Student: The target is a DUF992 domain-containing protein from Bradyrhizobium: MKPSRRACAAGLALGLLTASGTARADTIARYDCTIVGTVGIEPIGDRPGHMLVSLQYSCIGIDGLMKGATYTANVSSEWENQKGTYLYGAGIHRMTDGYAVAVLSDGTGSVVMKDGAPAISEATGKVVFKLASGRFAALAGRTANFTARLVGPGHLVYELTD

The starting design is this minibinder: SEEELYEALMEILERAQEIFRSDPDKSAELADYFFQIIFFVQALMNPDDYDVDDDEFDRTLDNLEELAEEMVEEYGN

Tutor: Every structure and outcome here comes from computational prediction rather than measurement.

Student: Is the binder mutant S27L with T60H worse at binding than the starting design, our reference?

Tutor: Yes, it is predicted to be far worse. In the reference, S27 rests against target V39 and hydrogen-bonds to its backbone, while T60 only grazes target G116. The mutant cannot be placed reliably. Leucine has no hydroxyl and both new side chains are bulkier, so crowding is plausible, but either mutation could be responsible.

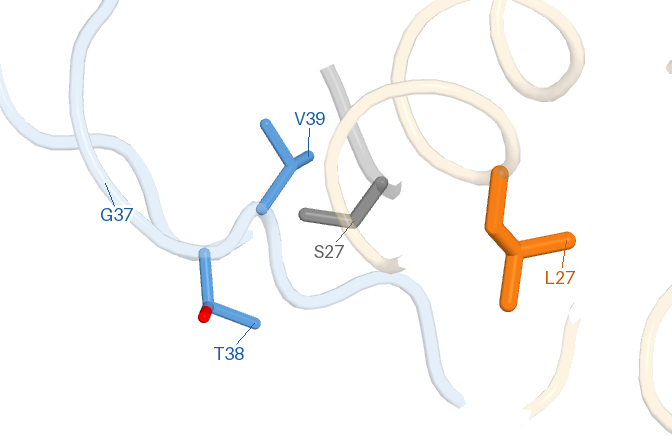
S27L is overlaid on the reference pose near target G37, T38 and V39, with the old side chain gray, the new one orange and target residues blue. The close-ups each come from a single predicted structure, whose polar contacts are dashed; a bond that most other predictions lack is treated as absent in the text.

Student: Is R21K with R59G better, worse or the same for binding?

Tutor: Far worse in the prediction, with no dependable pose. Binder R21 forms a salt bridge with target E42, whereas R59 hardly reaches target D115. Lysine keeps the charge but has less reach, and glycine may loosen the binder's third helix. Their effects cannot be separated here.

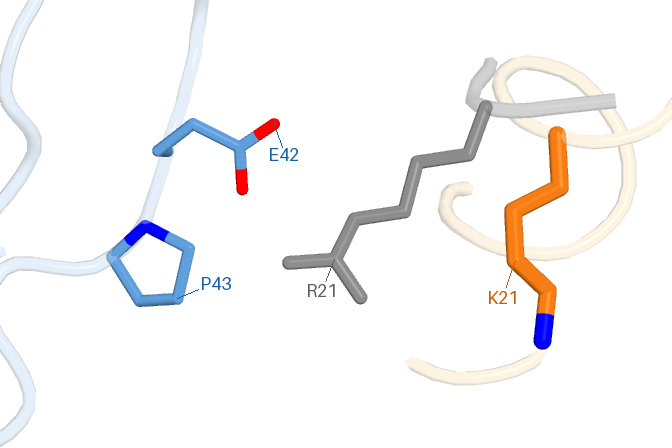
R21K is overlaid on the reference pose beside target E42 and P43.

Student: Gain, loss or no change from R21M with F40M?

Tutor: No real change is predicted, so the reference stays. M21 gives up the salt bridge to target E42. M40 still lies against target A117 and P118 but loses the ring's contacts with M113 and G116. New contacts elsewhere, including binder Y50 on target M113, may compensate. The salt bridge appears dispensable, at least in this combination.

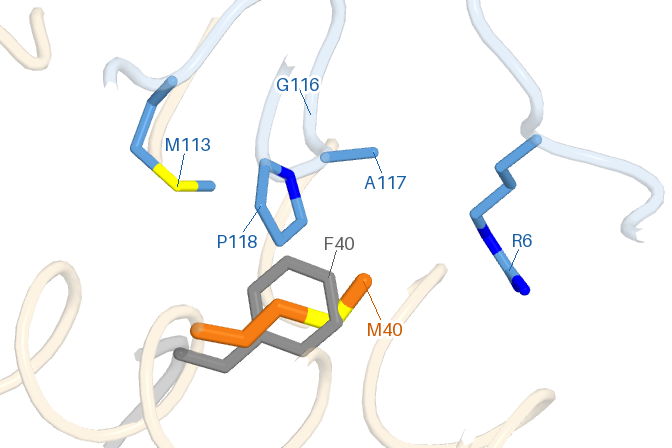
F40M is shown with target M113, G116, A117 and P118.

Student: Is the interaction likely to be reinforced by F34Y with F39M?

Tutor: Yes, it is predicted to be reinforced, and this mutant becomes the reference. Both positions lie on the second helix. Y34 keeps the contact with target I41 and adds M51, while M39 holds target Q82 and V111 but leaves W79. Binder K26 also replaces S27 in bonding to the backbone of target V39. Flexible methionine may fit this largely nonpolar surface more easily than a rigid ring, though neither mutation can be credited alone.

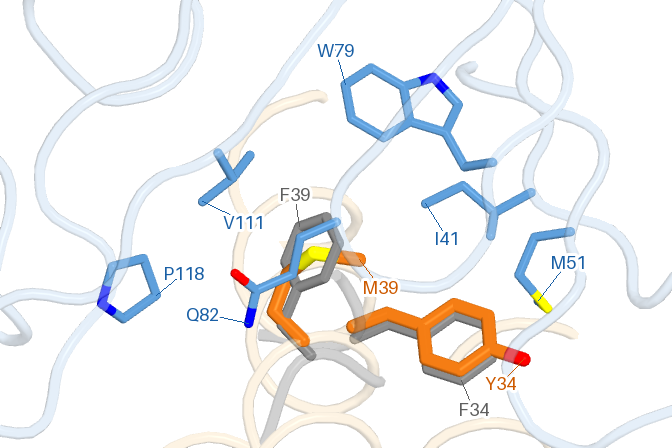
F39M and F34Y are shown among target I41, M51, W79, Q82 and V111.

Student: Does Y34F with Q36W bind worse than this new reference?

Tutor: Yes, it is expected to bind worse. In the reference, Y34 touches target I41 and M51, and Q36 lies on target P118 while hydrogen-bonding to target R6. The mutant's placement is uncertain. Tryptophan may be too large beside that proline, although the loss of the tyrosine hydroxyl could also contribute.

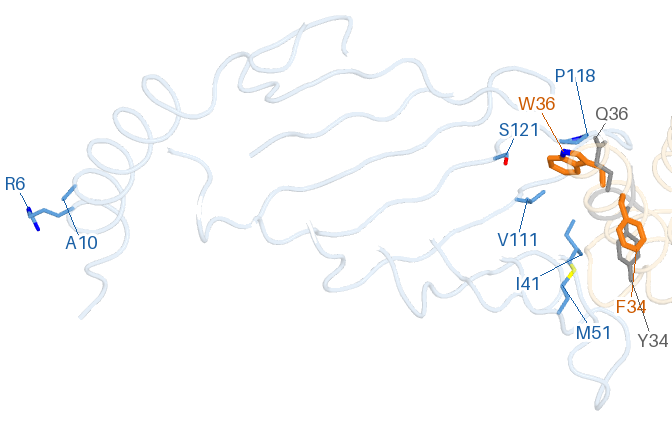
Q36W and Y34F are shown with target R6, I41, M51 and P118.

Student: How does F20Y compare with the reference: better, worse or the same?

Tutor: Worse, by prediction. F20, on the first helix, sits against target I41. Tyrosine keeps that contact and adds hydrogen bonds to the backbone of target V39 and I41, so the contacts alone don't explain the loss. Perhaps stripping water from the hydroxyl costs more than those bonds return.

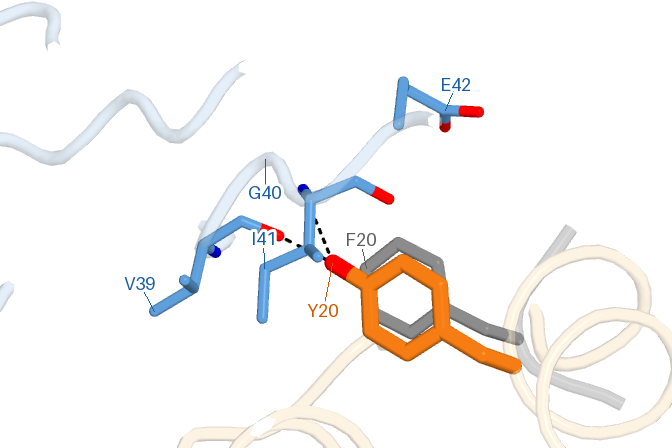
F20Y is shown beside target V39, G40, I41 and E42.

Student: Is it a gain, a loss or no change for R21Y with E29Q?

Tutor: A predicted loss. Y21 lies against target E42 and P43, but offers E42 a hydrogen bond in place of a salt bridge. Q29 loses the salt bridge that E29 makes with target R5. Since the earlier R21M mutant holds level without its bridge, the cause may be E29Q, the tyrosine's bulk, or removing both charge pairs together.

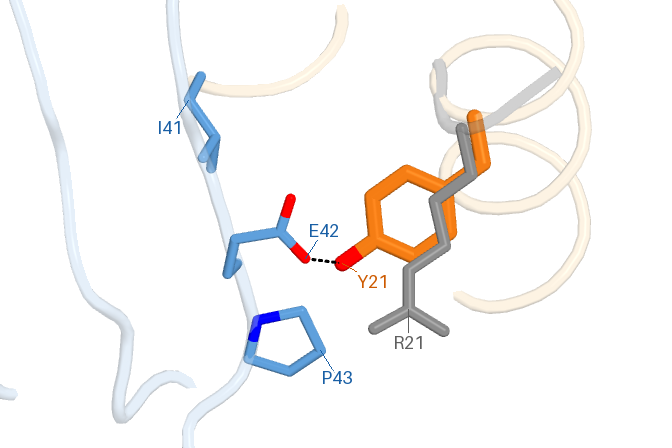
R21Y is shown with target I41, E42 and P43.

Student: Is M39R with E70Y likely to strengthen the interaction?

Tutor: No, it is expected to undermine it severely, and no reliable pose emerges. Binder M39 nestles against target Q82 and V111, while E70 only brushes target R5. Putting a charge against nonpolar V111 seems the likelier problem, though that is an inference from a paired change.

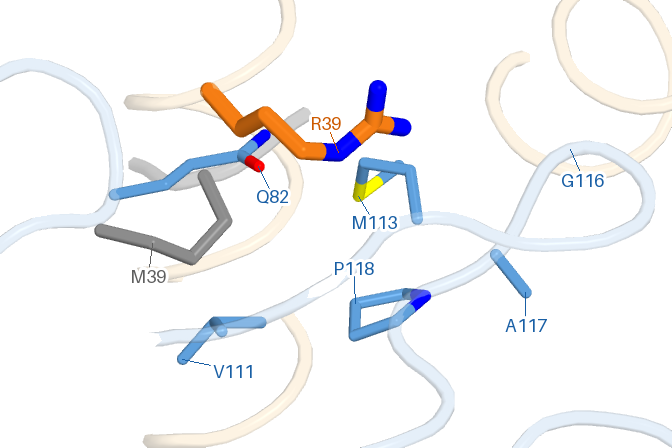
M39R is overlaid on the reference pose near target Q82, V111, M113 and P118.

Student: Evaluate E74Q: better binder, worse binder or equivalent?

Tutor: Equivalent as modelled, so it is not kept. E74, on the third helix, forms a salt bridge with target R5, and glutamine makes no lasting contact. That bridge seems to contribute little, as is common for charge pairs exposed to water.

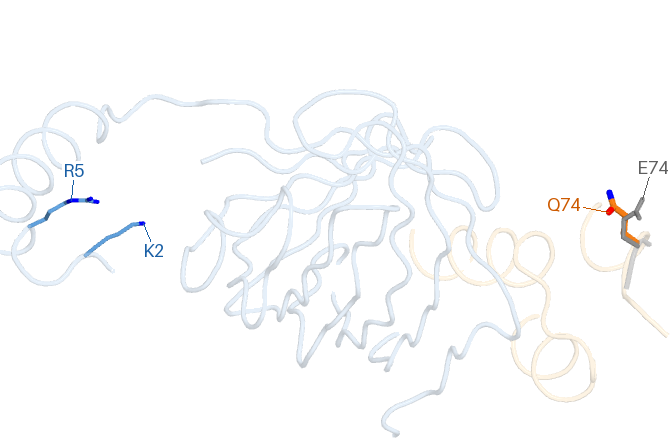
E74Q is shown with target K2 and R5.

Student: Is the D49E mutant worse at binding than the reference?

Tutor: No, it is predicted to be better, and it becomes the reference. The mutation lengthens an acidic side chain in a binder loop. Neither residue contacts the target steadily in this comparison, and binder Q17 loses its contact with target P43. The contacts don't account for the improvement.

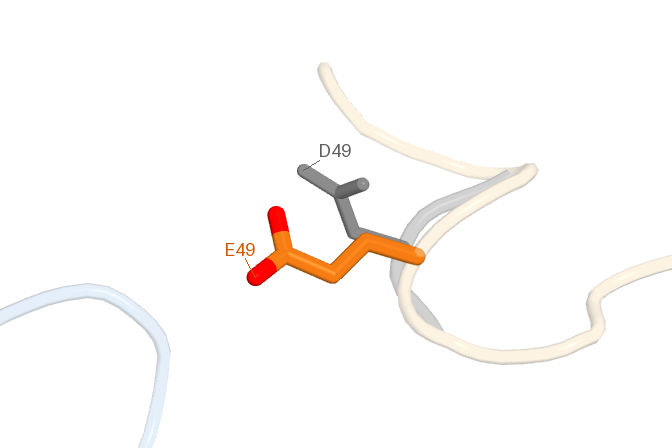
D49E is shown with no target residue close enough to draw.

Student: Better, worse or the same with A31S and F35A?

Tutor: Far worse, according to the prediction. In the reference, A31 meets target V39, and F35 lies against target W79 and V111. The mutant has no trustworthy pose. Alanine removes the aromatic ring and serine brings a polar group to a nonpolar contact, so both could weaken the second helix's hydrophobic face.

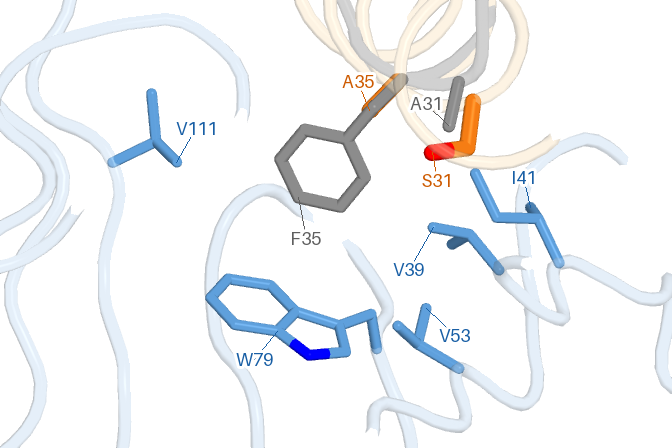
F35A and A31S are overlaid on the reference pose among target V39, I41, V53, W79 and V111.

Student: Gain, loss or no change from F20Y, now that the reference carries D49E?

Tutor: A large predicted loss. Y20 again keeps the contact with target I41 and bonds to the backbone of V39 and I41, and binder F35 gains target M51. None of that explains a loss, but the hydroxyl is now unfavorable in two backgrounds. Extra hydrogen bonds need not improve an interface.

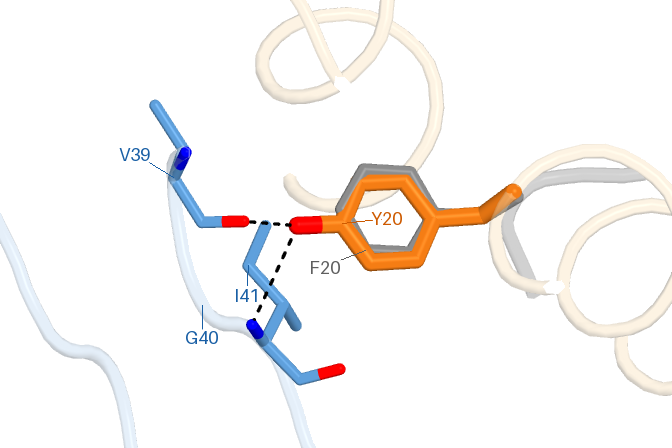
F20Y is shown next to target V39, G40 and I41.

Student: Should K26R with Y50F reinforce the interaction?

Tutor: Yes, the prediction is that it does, and both mutations enter the reference. Both sit in loops. R26 loses the lysine's contacts with target T38 and V39. F50 gives up a hydrogen bond to the backbone of target N81, stays against N81 and Q82, and reaches M113. Binder F35 also picks up target M51, and M39 shifts from target Q82 to N81 and P118. Better nonpolar packing may outweigh the lost hydrogen bonds, but neither mutation is tested alone.

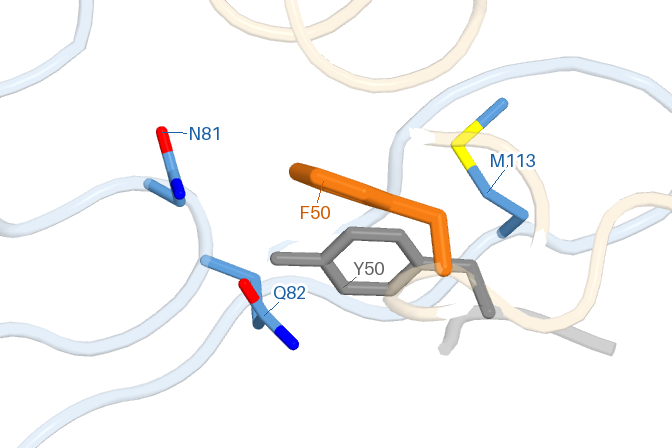
Y50F is shown with target N81, Q82 and M113.

Student: Evaluate Y34F with V52E: a better binder, a worse one or equivalent?

Tutor: Equivalent in the prediction, so the reference stands. Either ring at position 34 rests on target I41, while E52 loses the valine's contact with target M113. Unless the effects cancel, neither that contact nor the hydroxyl matters much here. This casts suspicion on Q36W in the earlier pairing with Y34F, though the background differs.

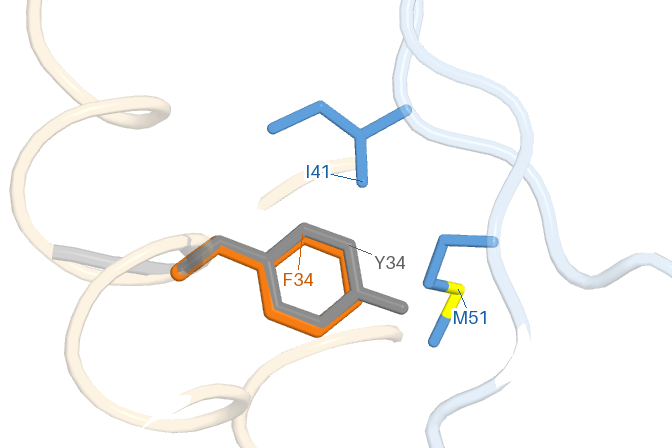
Y34F is shown near target I41 and M51, with the reference binder overlaid on the mutant's pose.

Student: Is the mutant with E7A and Q36T a worse binder?

Tutor: No, it is computed to be better, and it becomes the reference. Position 7, on the first helix, has no stable target contact before or after. T36 sits on target P118, as glutamine does. A compact side chain may suit that spot, consistent with the Q36W mutant, and alanine may steady its helix, but the contacts don't reveal the cause.

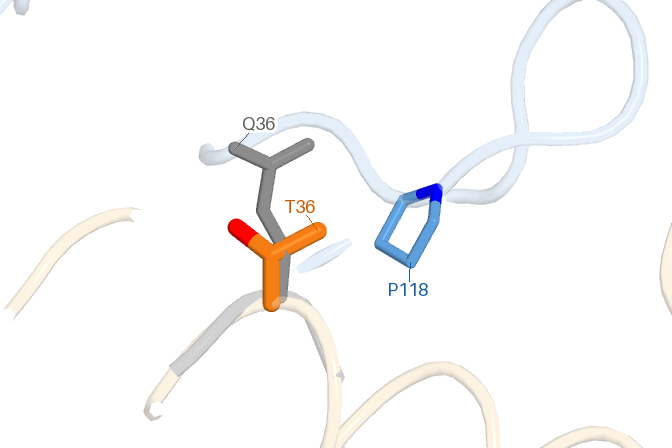
Q36T is shown beside target P118.

Student: Is binding better, worse or the same with F40S and R59K?

Tutor: It is predicted to be worse. F40 covers target A117 and P118, whereas serine only skims M113 and P118. Binder F35 also loses target I120, and F50 loses target M113. K59 gains a salt bridge with target D115, apparently too little to compensate. Alongside the F40M mutant, this suggests that position 40 needs nonpolar bulk but not necessarily a ring.

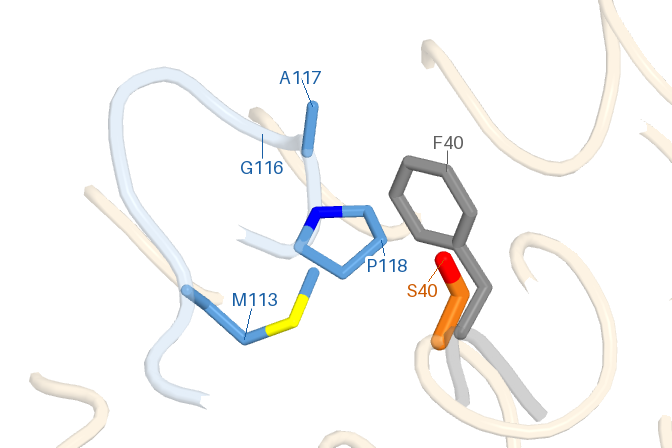
F40S is shown with target M113, G116, A117 and P118.

Student: Does F20Y with Q42L bring a gain, a loss or no change?

Tutor: A large computed loss, with the binder in a different pose. Y20 leaves target I41 for T38 and bonds to the backbone of G37 and V39. Binder Q42 lies against target P48, G49 and N81, but leucine meets I41 and W79 instead. F20Y is already unfavorable alone, so the share due to Q42L is unclear.

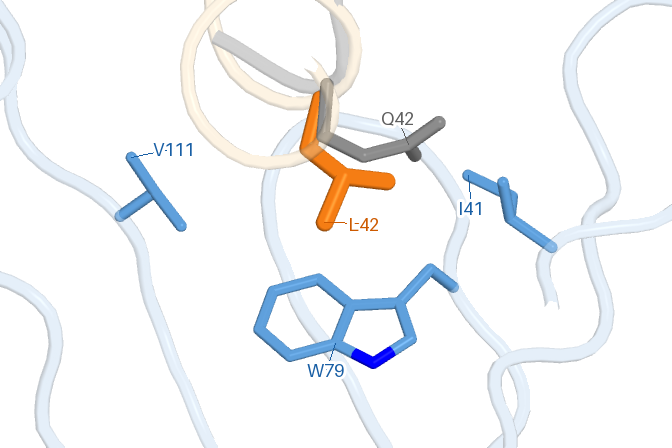
Q42L is shown near target I41, W79 and V111, with the reference binder overlaid on the mutant's pose.

Student: Is the interaction likely to be reinforced by M39Q with Q42L?

Tutor: No, it is predicted to be greatly weakened, and the pose again changes. M39 touches target N81, V111 and P118, while Q39 keeps P118, meets L150 and hydrogen-bonds to S121. L42 moves from the target's loops to its W79. Swapping the polar and nonpolar character of these positions may disturb how the helix lines up, but neither mutation is isolated.

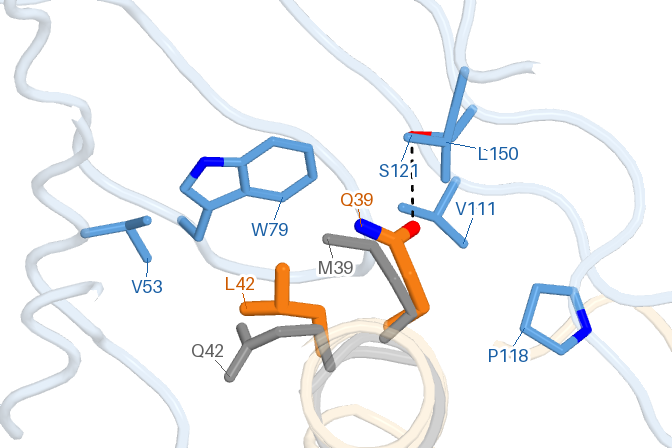
M39Q and Q42L are shown near target W79, P118, S121 and L150, with the reference binder overlaid on the mutant's pose.

Student: Which design is best overall?

Tutor: The one carrying E7A, K26R, F34Y, Q36T, F39M, D49E and Y50F. It is predicted to bind far better than the start, with a confidently modelled interface. Its sequence is: SEEELYAALMEILERAQEIFRSDPDRSAELADYYFTIIMFVQALMNPDEFDVDDDEFDRTLDNLEELAEEMVEEYGN

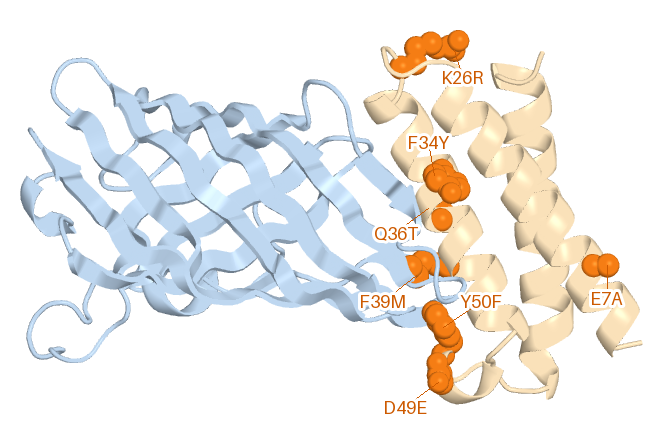
The final complex is shown with the target pale blue, the binder pale orange and the side chains that differ from the start as orange spheres.

Student: What does this target want from a binder?

Tutor: The predictions favor a mostly nonpolar face on the second helix. Small A31 meets target V39, an aromatic ring at 34 meets I41, and F35 spans target M51, W79, V111 and I120. Flexible M39 lies on target V111, while compact T36 and a large nonpolar residue at 40 flank target P118. Beyond that helix, they favor phenylalanine at 20, against target I41, and probably at 50, against target M113.

Polar residues belong around this core: S27 at the backbone of target V39, Q42 by target P48, G49 and N81, and E49, which in the final model hydrogen-bonds to target N81 and Q82. Binder R21 retains its bridge to target E42, though individual salt bridges seem less important than packing.

The clearest thing to avoid is tyrosine at 20. Less certainly, because the mutations come in pairs, the predictions disfavor shrinking 35 or 40, adding bulk at 27 or 36, putting a charged or polar residue at 39, and placing leucine at 42.